Side-chain swaps in a minibinder against a transglycosylase SLT domain

A tryptophan is the bulkiest landmark on this patch of the target, a transglycosylase SLT domain-containing protein from Pseudomonadota. All structures and binding effects described here were computed with a model, and none was measured.

Target sequence: MGLDPHQLREFVIRPSLQRLDLWSKAAEELIVGTGIQESGLRHLHQIGSGPALGLWQMEPKTHTDIWENFLHFRTKLSLKVLGPYTKPDHTRLVWDLAYSCSMCRIHYLRCPESLPPAGDIEGQANFWKKHYNTPLGAGTPGQYIDNWQRSIGK

Starting binder sequence: SKKERIQIMIDATEEMIAEILEKYQKVYEEREKVAQKLKESGTTDPEDPNQIKYGKLSSKLDDLAFDIARLFLKLIRLERELQ

Computed backbone of the complex, before any changes:
């Protein structure tokens, strides 16, 4: 039922990040790993009545904050993220995979720390836990690593 | 020709995406109306009829959104074959 992570990576994540001029192998790995951890690539709305949206489970509040306090000041990047649309719309986090992965990448771009290097899945799991999953989130770096290995790794 | 057949499949896929997105938007608007009723009532009862309806509409939105996502992946693959 869920999306294939290899197809998502090749056809959505990599081209989207390249279009934003924010691609690296490290970034691509972190974005696909975050999606796997947040939704298993199997649900697009938060289980229950929670507000998180899309494969990367971004809340509308977080989406608004990124636009108002980060993208608003970066005209070229903002236009690339908006694409054919004229204003931010958080429902795109659900049905527009390119927009959704782009917003996930932008969220990490706001972090002052450099991304863990490509191949450092343990470092990426810790980075996700620290910067994407809130301290109150139920997920753990161990779960991230296990989910990565079951979905992509061998 | 093969390229003409691929273009026909691209056109059909785009039409399907547009149709499903229209359904998605209608269901989303309905769910938001239910969300407003829940906010106004202040209920926390998980068996409240509006809570149940919210959950059913959310499940429908997931189904529609995954249909759109799979068709987008198909469209991207078809466009690469055309080039």
């Amino acid at each position: 039922m869920g999306l294939d992570p290899h197809q998502l990576r090749e056809f959505v994540i990599r081209p989207s990040l390249q279009r934003l001029d924010l691609w690296s192998k490290a970034a691509e790995e972190l974005i696909v790993g975050t999606g796997i951890q947040e939704s298993g690539l199997r649900h697009l709305h938060q289980i229950g009545s929670g507000p998180a949206l899309g494969l990367w489970q971004m809340e509308p509040k977080t989406h608004t904050d990124i636009w108002e306090n980060f993208l608003h000041f970066r005209t070229k990047l903002s236009l690339k993220v908006l694409g054919p649309y004229t204003k931010p719309d958080h429902t795109r986090l659900v049905w527009d995979l390119a927009y959704s992965c782009s917003m996930c990448r932008i969220h990490y771009l706001r972090c002052p720390e450099s991304l863990p290097p490509a191949g450092d899945i343990e470092g990426q799991a810790n980075f996700w836990k620290k910067h994407y999953n809130t301290p109150l989130g139920a997920g753990t770096p161990g779960q991230y690593i296990d989910n990565w290995q079951r979905s992509i790794g061998k | 020709s093969k390229k003409e057949r691929i273009q026909i499949m691209i056109d059909a896929t785009e039409e399907m995406i547009a149709e499903i997105l229209e359904k998605y938007q209608k269901v989303y608007e309905e769910r938001e109306k239910v969300a407003q009723k829940l906010k106004e009532s202040g209920t926390t009862d998980p068996e409240d009829p509006n809570q149940i309806k919210y959950g059913k509409l959310s499940s429908k939105l997931d189904d529609l959104a995954f249909d759109i996502a799979r068709l987008f992946l198909k469209l991207i693959r078809l466009e690469r074959e055309l080039q």

Each step made one swap in the 83-residue binder and was compared with the baseline, meaning the best design up to that point.

The first step was Y24F in helix 1. The starting design could not be placed reliably on the target, so Y24 had no assignable partners. The result was a predicted loss, and the tyrosine stayed. The variant's placement was also uncertain, leaving no structural explanation.

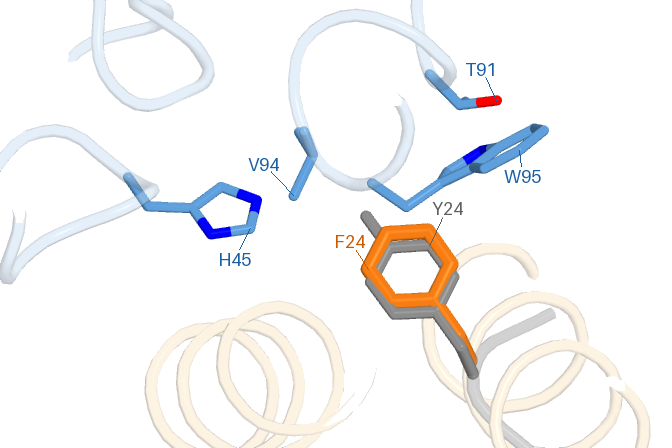
Y24F with target H45, V94 and W95, showing the old side chain in gray, the new one in orange and target residues in blue. These views use one predicted model apiece and draw its polar contacts as dashes; the text follows the consensus of the predictions, so the two can differ.

F72Q, in helix 2, replaced a phenylalanine whose contacts were likewise unknown. The modelled interaction got far stronger, and this became the baseline. The binder now had a defined position, with Q72 hydrogen bonding to the target backbone at W95 and L97. A glutamine amide can both donate and accept hydrogen bonds, which probably suited this stretch of backbone better than a nonpolar ring.

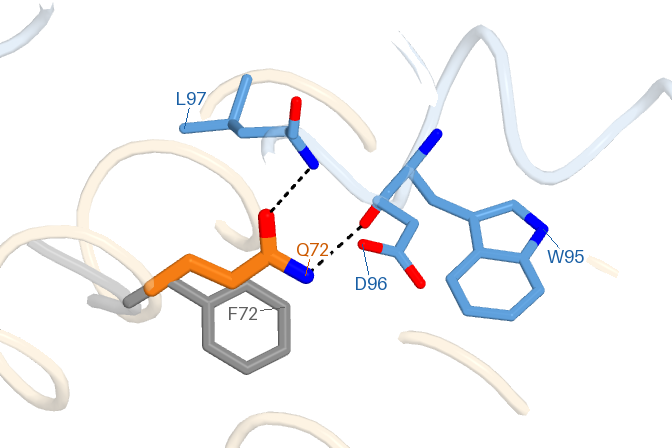
F72Q beside target W95, D96 and L97.

D62T changed a helix 2 aspartate that lay against target H45 and hydrogen bonded to its side chain and backbone. A large predicted loss followed. Threonine only grazed target L44 and H45, suggesting that its hydroxyl could not stand in for the carboxylate.

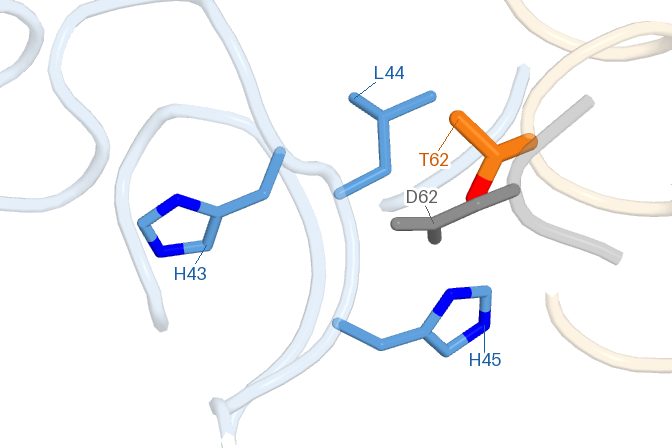
D62T beside target H43, L44 and H45.

Y24F was then tried on the Q72 baseline, where the tyrosine touched target H45, V94 and W95 and hydrogen bonded to H45. The modelled interaction weakened. Phenylalanine kept V94 and W95 but lost H45, so the hydroxyl appeared to be the link to that histidine.

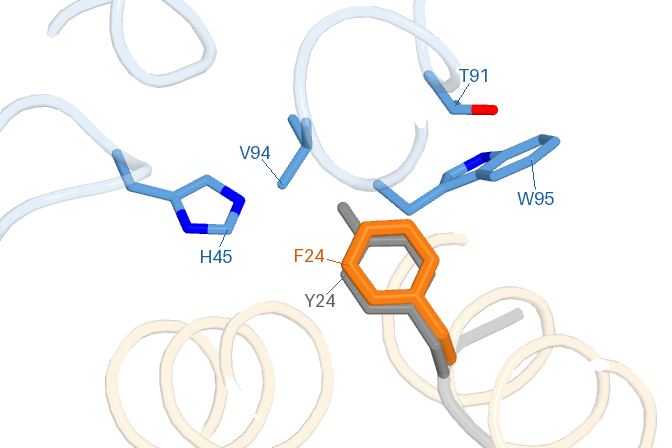
Y24F shown with target H45, T91, V94 and W95.

One turn along helix 1, Y28I replaced a tyrosine that hydrogen bonded to target H90 and rested on T91. This gave a predicted loss. Isoleucine found no lasting partner, and binder Y24 and D62 each lost part of their contact with target H45, so the cost may have spread beyond the swapped position.

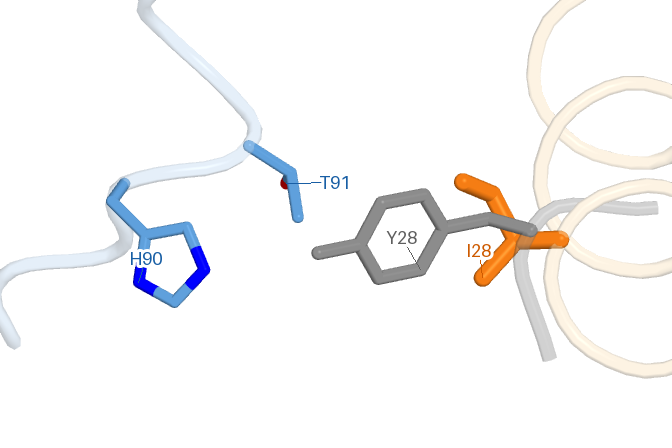
Y28I near target H90 and T91.

Y24R put arginine in place of the ring that met target H45, V94 and W95. The modelled interaction became far weaker, and the binder's position was no longer clear. A flexible, charged chain plausibly fitted this partly nonpolar surface poorly, though there were no dependable contacts to confirm it.

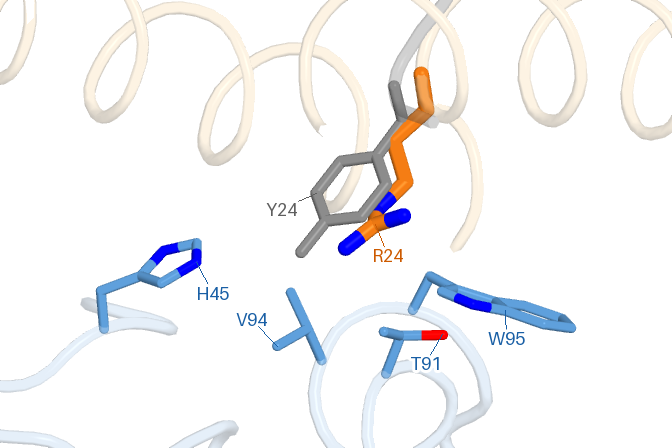
Y24R with target H45, V94 and W95.

R77Y exchanged a helix 2 arginine that leaned on target F11. Predicted binding weakened, and arginine was retained. The tyrosine made no consistent target contact, although binder L73 now reached F11. Perhaps the rigid ring could not follow the path of the arginine's flexible stem.

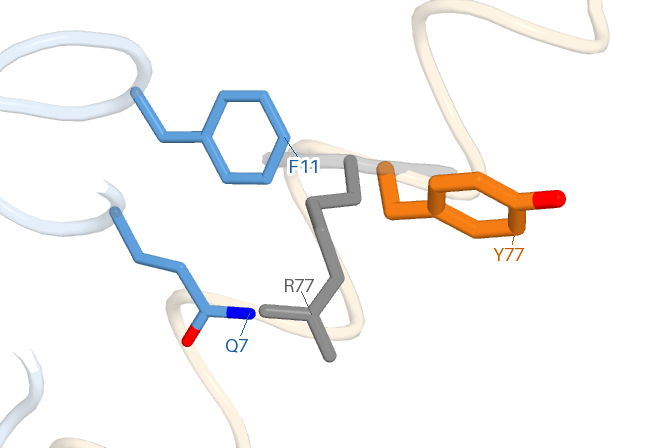
R77Y near target Q7 and F11.

F66Y added a hydroxyl to a helix 2 ring seated among target L3, R42, H43 and L44. It brought a predicted gain and was carried forward with Q72. The tyrosine contacted target G2, L3, R42 and L44, while binder D62 gained a salt bridge to R42 and a hydrogen bond to H43. That tighter polar network may have outweighed losses in helix 1, where Y24 left target W95 and Y28 left target H90 and T91.

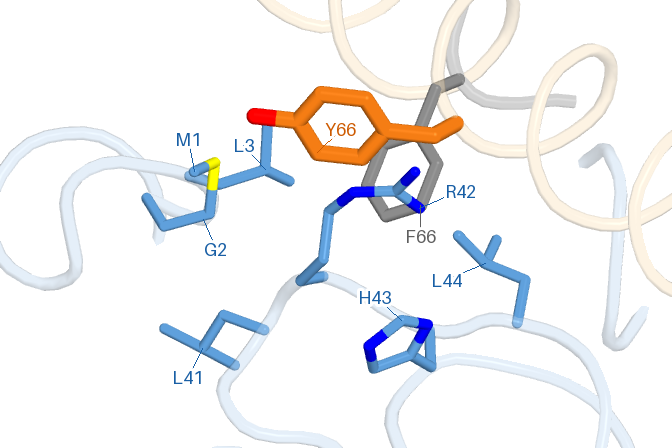
F66Y among target G2, L3, R42, H43 and L44.

Next came D62H. By now the aspartate paired with target R42 and hydrogen bonded to H43 and to the backbone of L44 and H45. The predicted loss was large. Histidine merely rested against H43, and binder D63 lost its own salt bridge to R42. Helix 1 regained contacts, but these apparently could not compensate for the missing carboxylate.

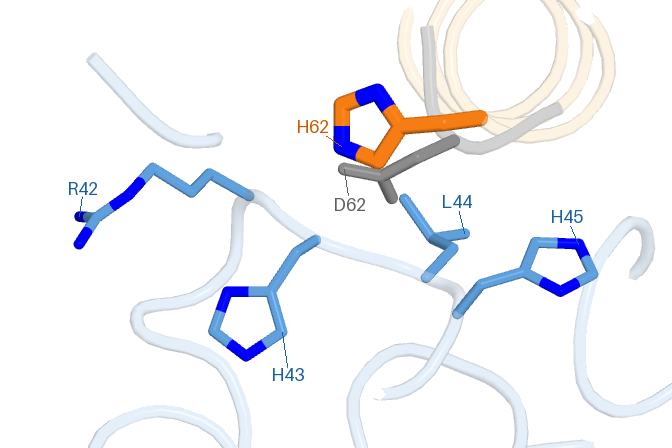
D62H with target R42, H43, L44 and H45.

Near the end of helix 2, R80M replaced an arginine that lay on target F11 and held E10 through a salt bridge and a backbone hydrogen bond. The modelled interaction got weaker. Methionine preserved only the F11 contact, which suggested that the charged tip contributed beyond what the stem provided.

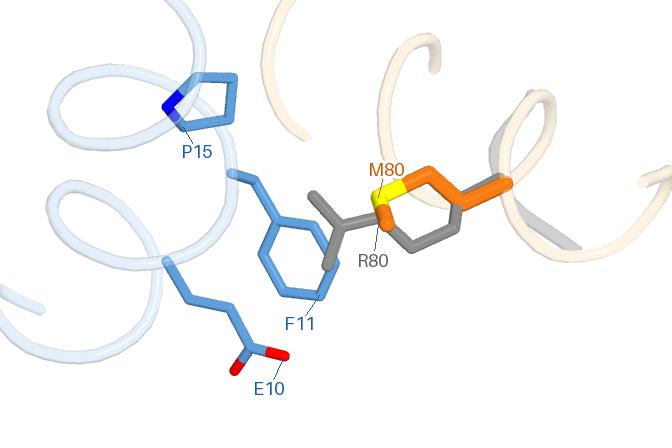
R80M beside target E10, F11 and P15.

Y66M traded the ring touching target G2, L3, R42 and L44 for a flexible nonpolar chain. The outcome was a predicted loss. Methionine reached only L3 and L44, and binder D62 lost its bonds to target R42 and H43. The ring seemed to support the neighboring polar contacts as well as fill space.

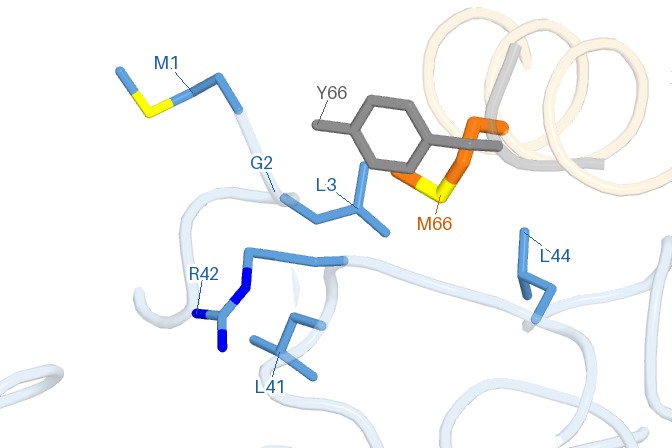
Y66M among target G2, L3, R42 and L44.

Y54L altered a tyrosine early in helix 2 that sat against target S49. Predicted binding was essentially unchanged, and the baseline stood. Leucine only brushed target G48 and S49, while binder Y28 regained target T91. Either the S49 contact mattered little or the two changes offset each other.

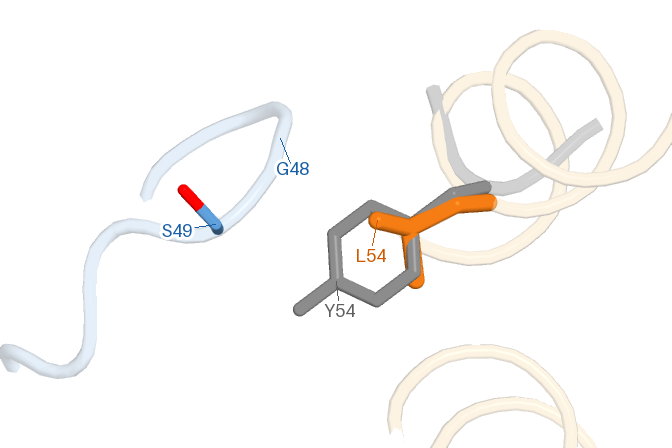
Y54L near target G48 and S49.

Y66E placed an acid where tyrosine had covered target G2, L3, R42 and L44. The modelled interaction weakened sharply. Glutamate hydrogen bonded to target H43 but gave up the ring's packing, and binder Y24 and L61 came away from target H45. A charge was probably a poor match for the target's leucines, even with an arginine nearby.

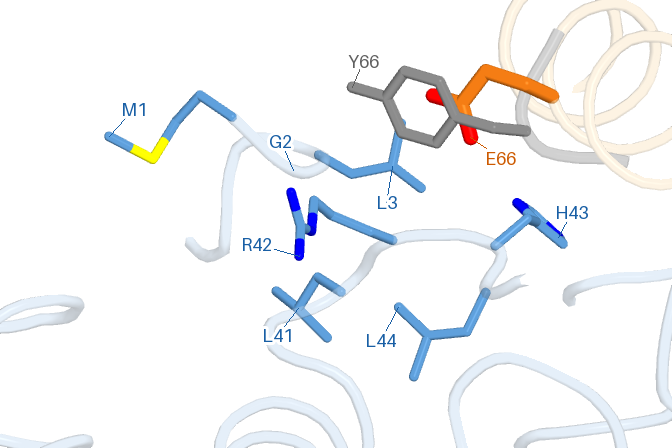
Y66E with target L3, R42, H43 and L44.

D62I substituted a branched hydrocarbon for the aspartate bonded to the target loop from R42 to H45. This produced a large predicted loss. Isoleucine fitted against H43, L44 and H45 but could form neither hydrogen bonds nor a salt bridge. Together with the threonine and histidine results, this implied that the loop needed the carboxylate's chemistry.

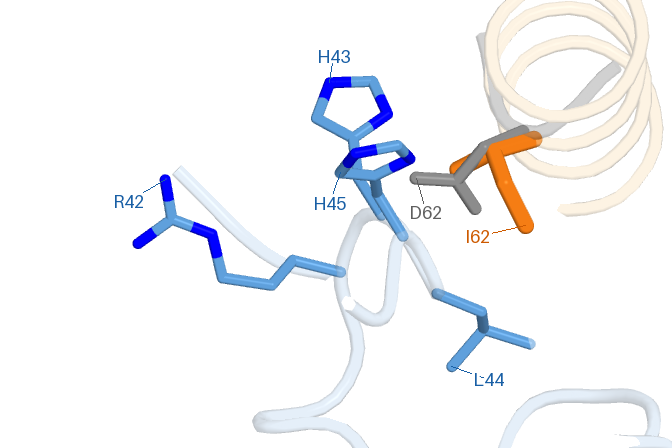
D62I beside target R42, H43, L44 and H45.

Y66Q put a neutral amide in the tyrosine's seat against target G2, L3, R42 and L44. Predicted binding fell steeply. Glutamine touched L44 and hydrogen bonded to the R42 backbone, but binder D62 and D63 both lost their salt bridges to that arginine. As with glutamate, a new hydrogen bond seemed a poor trade for the aromatic surface.

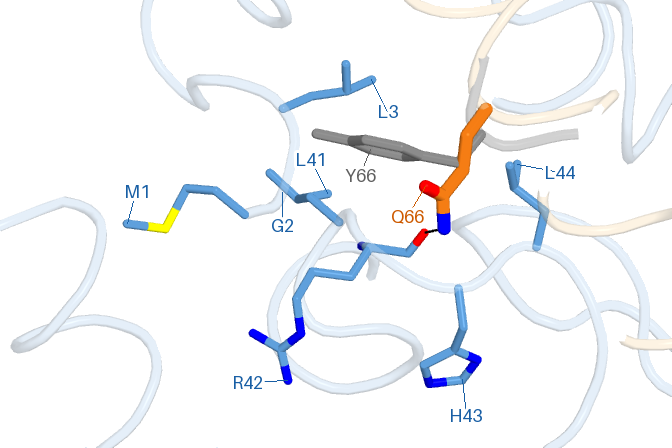
Y66Q among target G2, L3, R42 and L44.

R77I replaced an arginine that now touched target Q7 and F11 and hydrogen bonded to Q7. The modelled interaction got stronger, and the swap joined the baseline. Isoleucine kept both neighbors without the hydrogen bond, and binder L73 gained contact with target L3. Since tyrosine had fared worse than arginine on an earlier baseline, compact shape probably mattered along with nonpolar character.

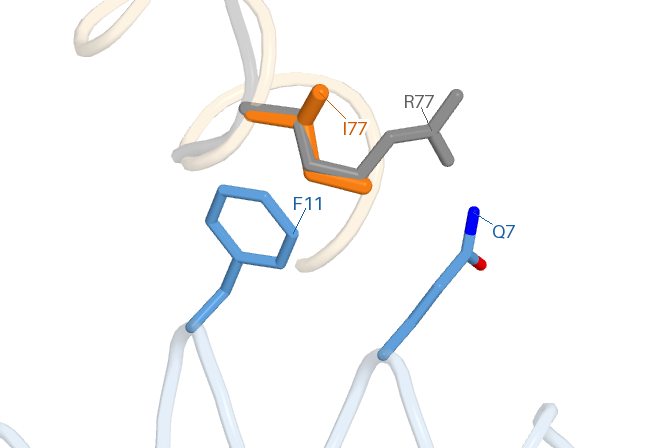
R77I beside target Q7 and F11.

A69W enlarged a helix 2 alanine that made only glancing contact with target L3, L44 and L97. A large predicted loss resulted. Tryptophan touched target L3, L44, L55, W95 and L97 and hydrogen bonded to the V94 backbone, but the binder shifted and its Y24 lost target H45 and V94. The bulky ring likely made room for itself at the expense of the wider fit.

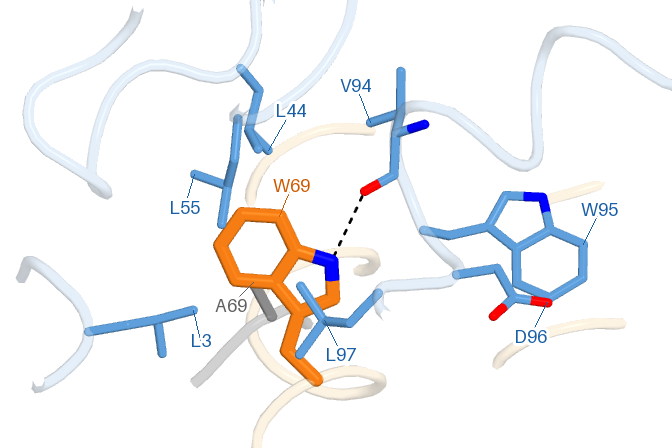
A69W among target L3, L44, L55, V94, W95 and L97.

The best design overall was F66Y+F72Q+R77I, with a confidently modelled interface and far stronger predicted binding than the start.

Final binder sequence: SKKERIQIMIDATEEMIAEILEKYQKVYEEREKVAQKLKESGTTDPEDPNQIKYGKLSSKLDDLAYDIARLQLKLIILERELQ

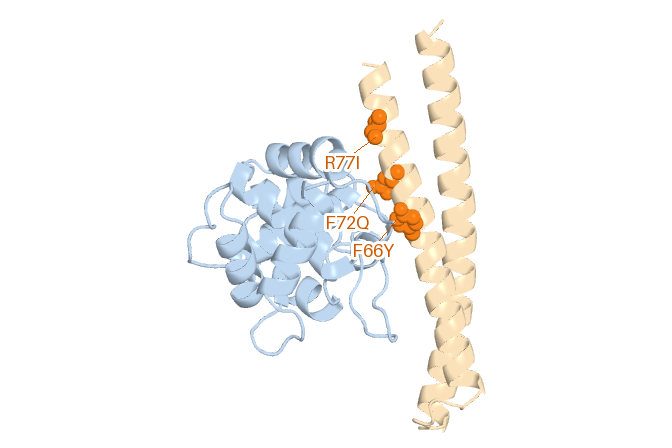
The whole final complex, with the target in pale blue, the binder in pale orange and the side chains of F66Y+F72Q+R77I as orange spheres.

The predictions favored an interface carried mainly by binder helix 2. At its core were an aspartate at 62 for the target's R42 to H45 loop, an aromatic ring at 66, preferably tyrosine, against target L3 and L44, and a glutamine at 72 for the backbone of target W95 and L97. Around these, they favored a compact nonpolar residue at 77 against target F11, an arginine at 80 for target E10, and a tyrosine at 24 to reach target H45. Tyrosine also did better than isoleucine at 28, though its contacts were absent from the final model, while 54 tolerated leucine.

The changes to avoid, by these predictions, were removing the carboxylate at 62, the ring at 66 or the hydroxyl at 24, and crowding 69 with a side chain as large as tryptophan.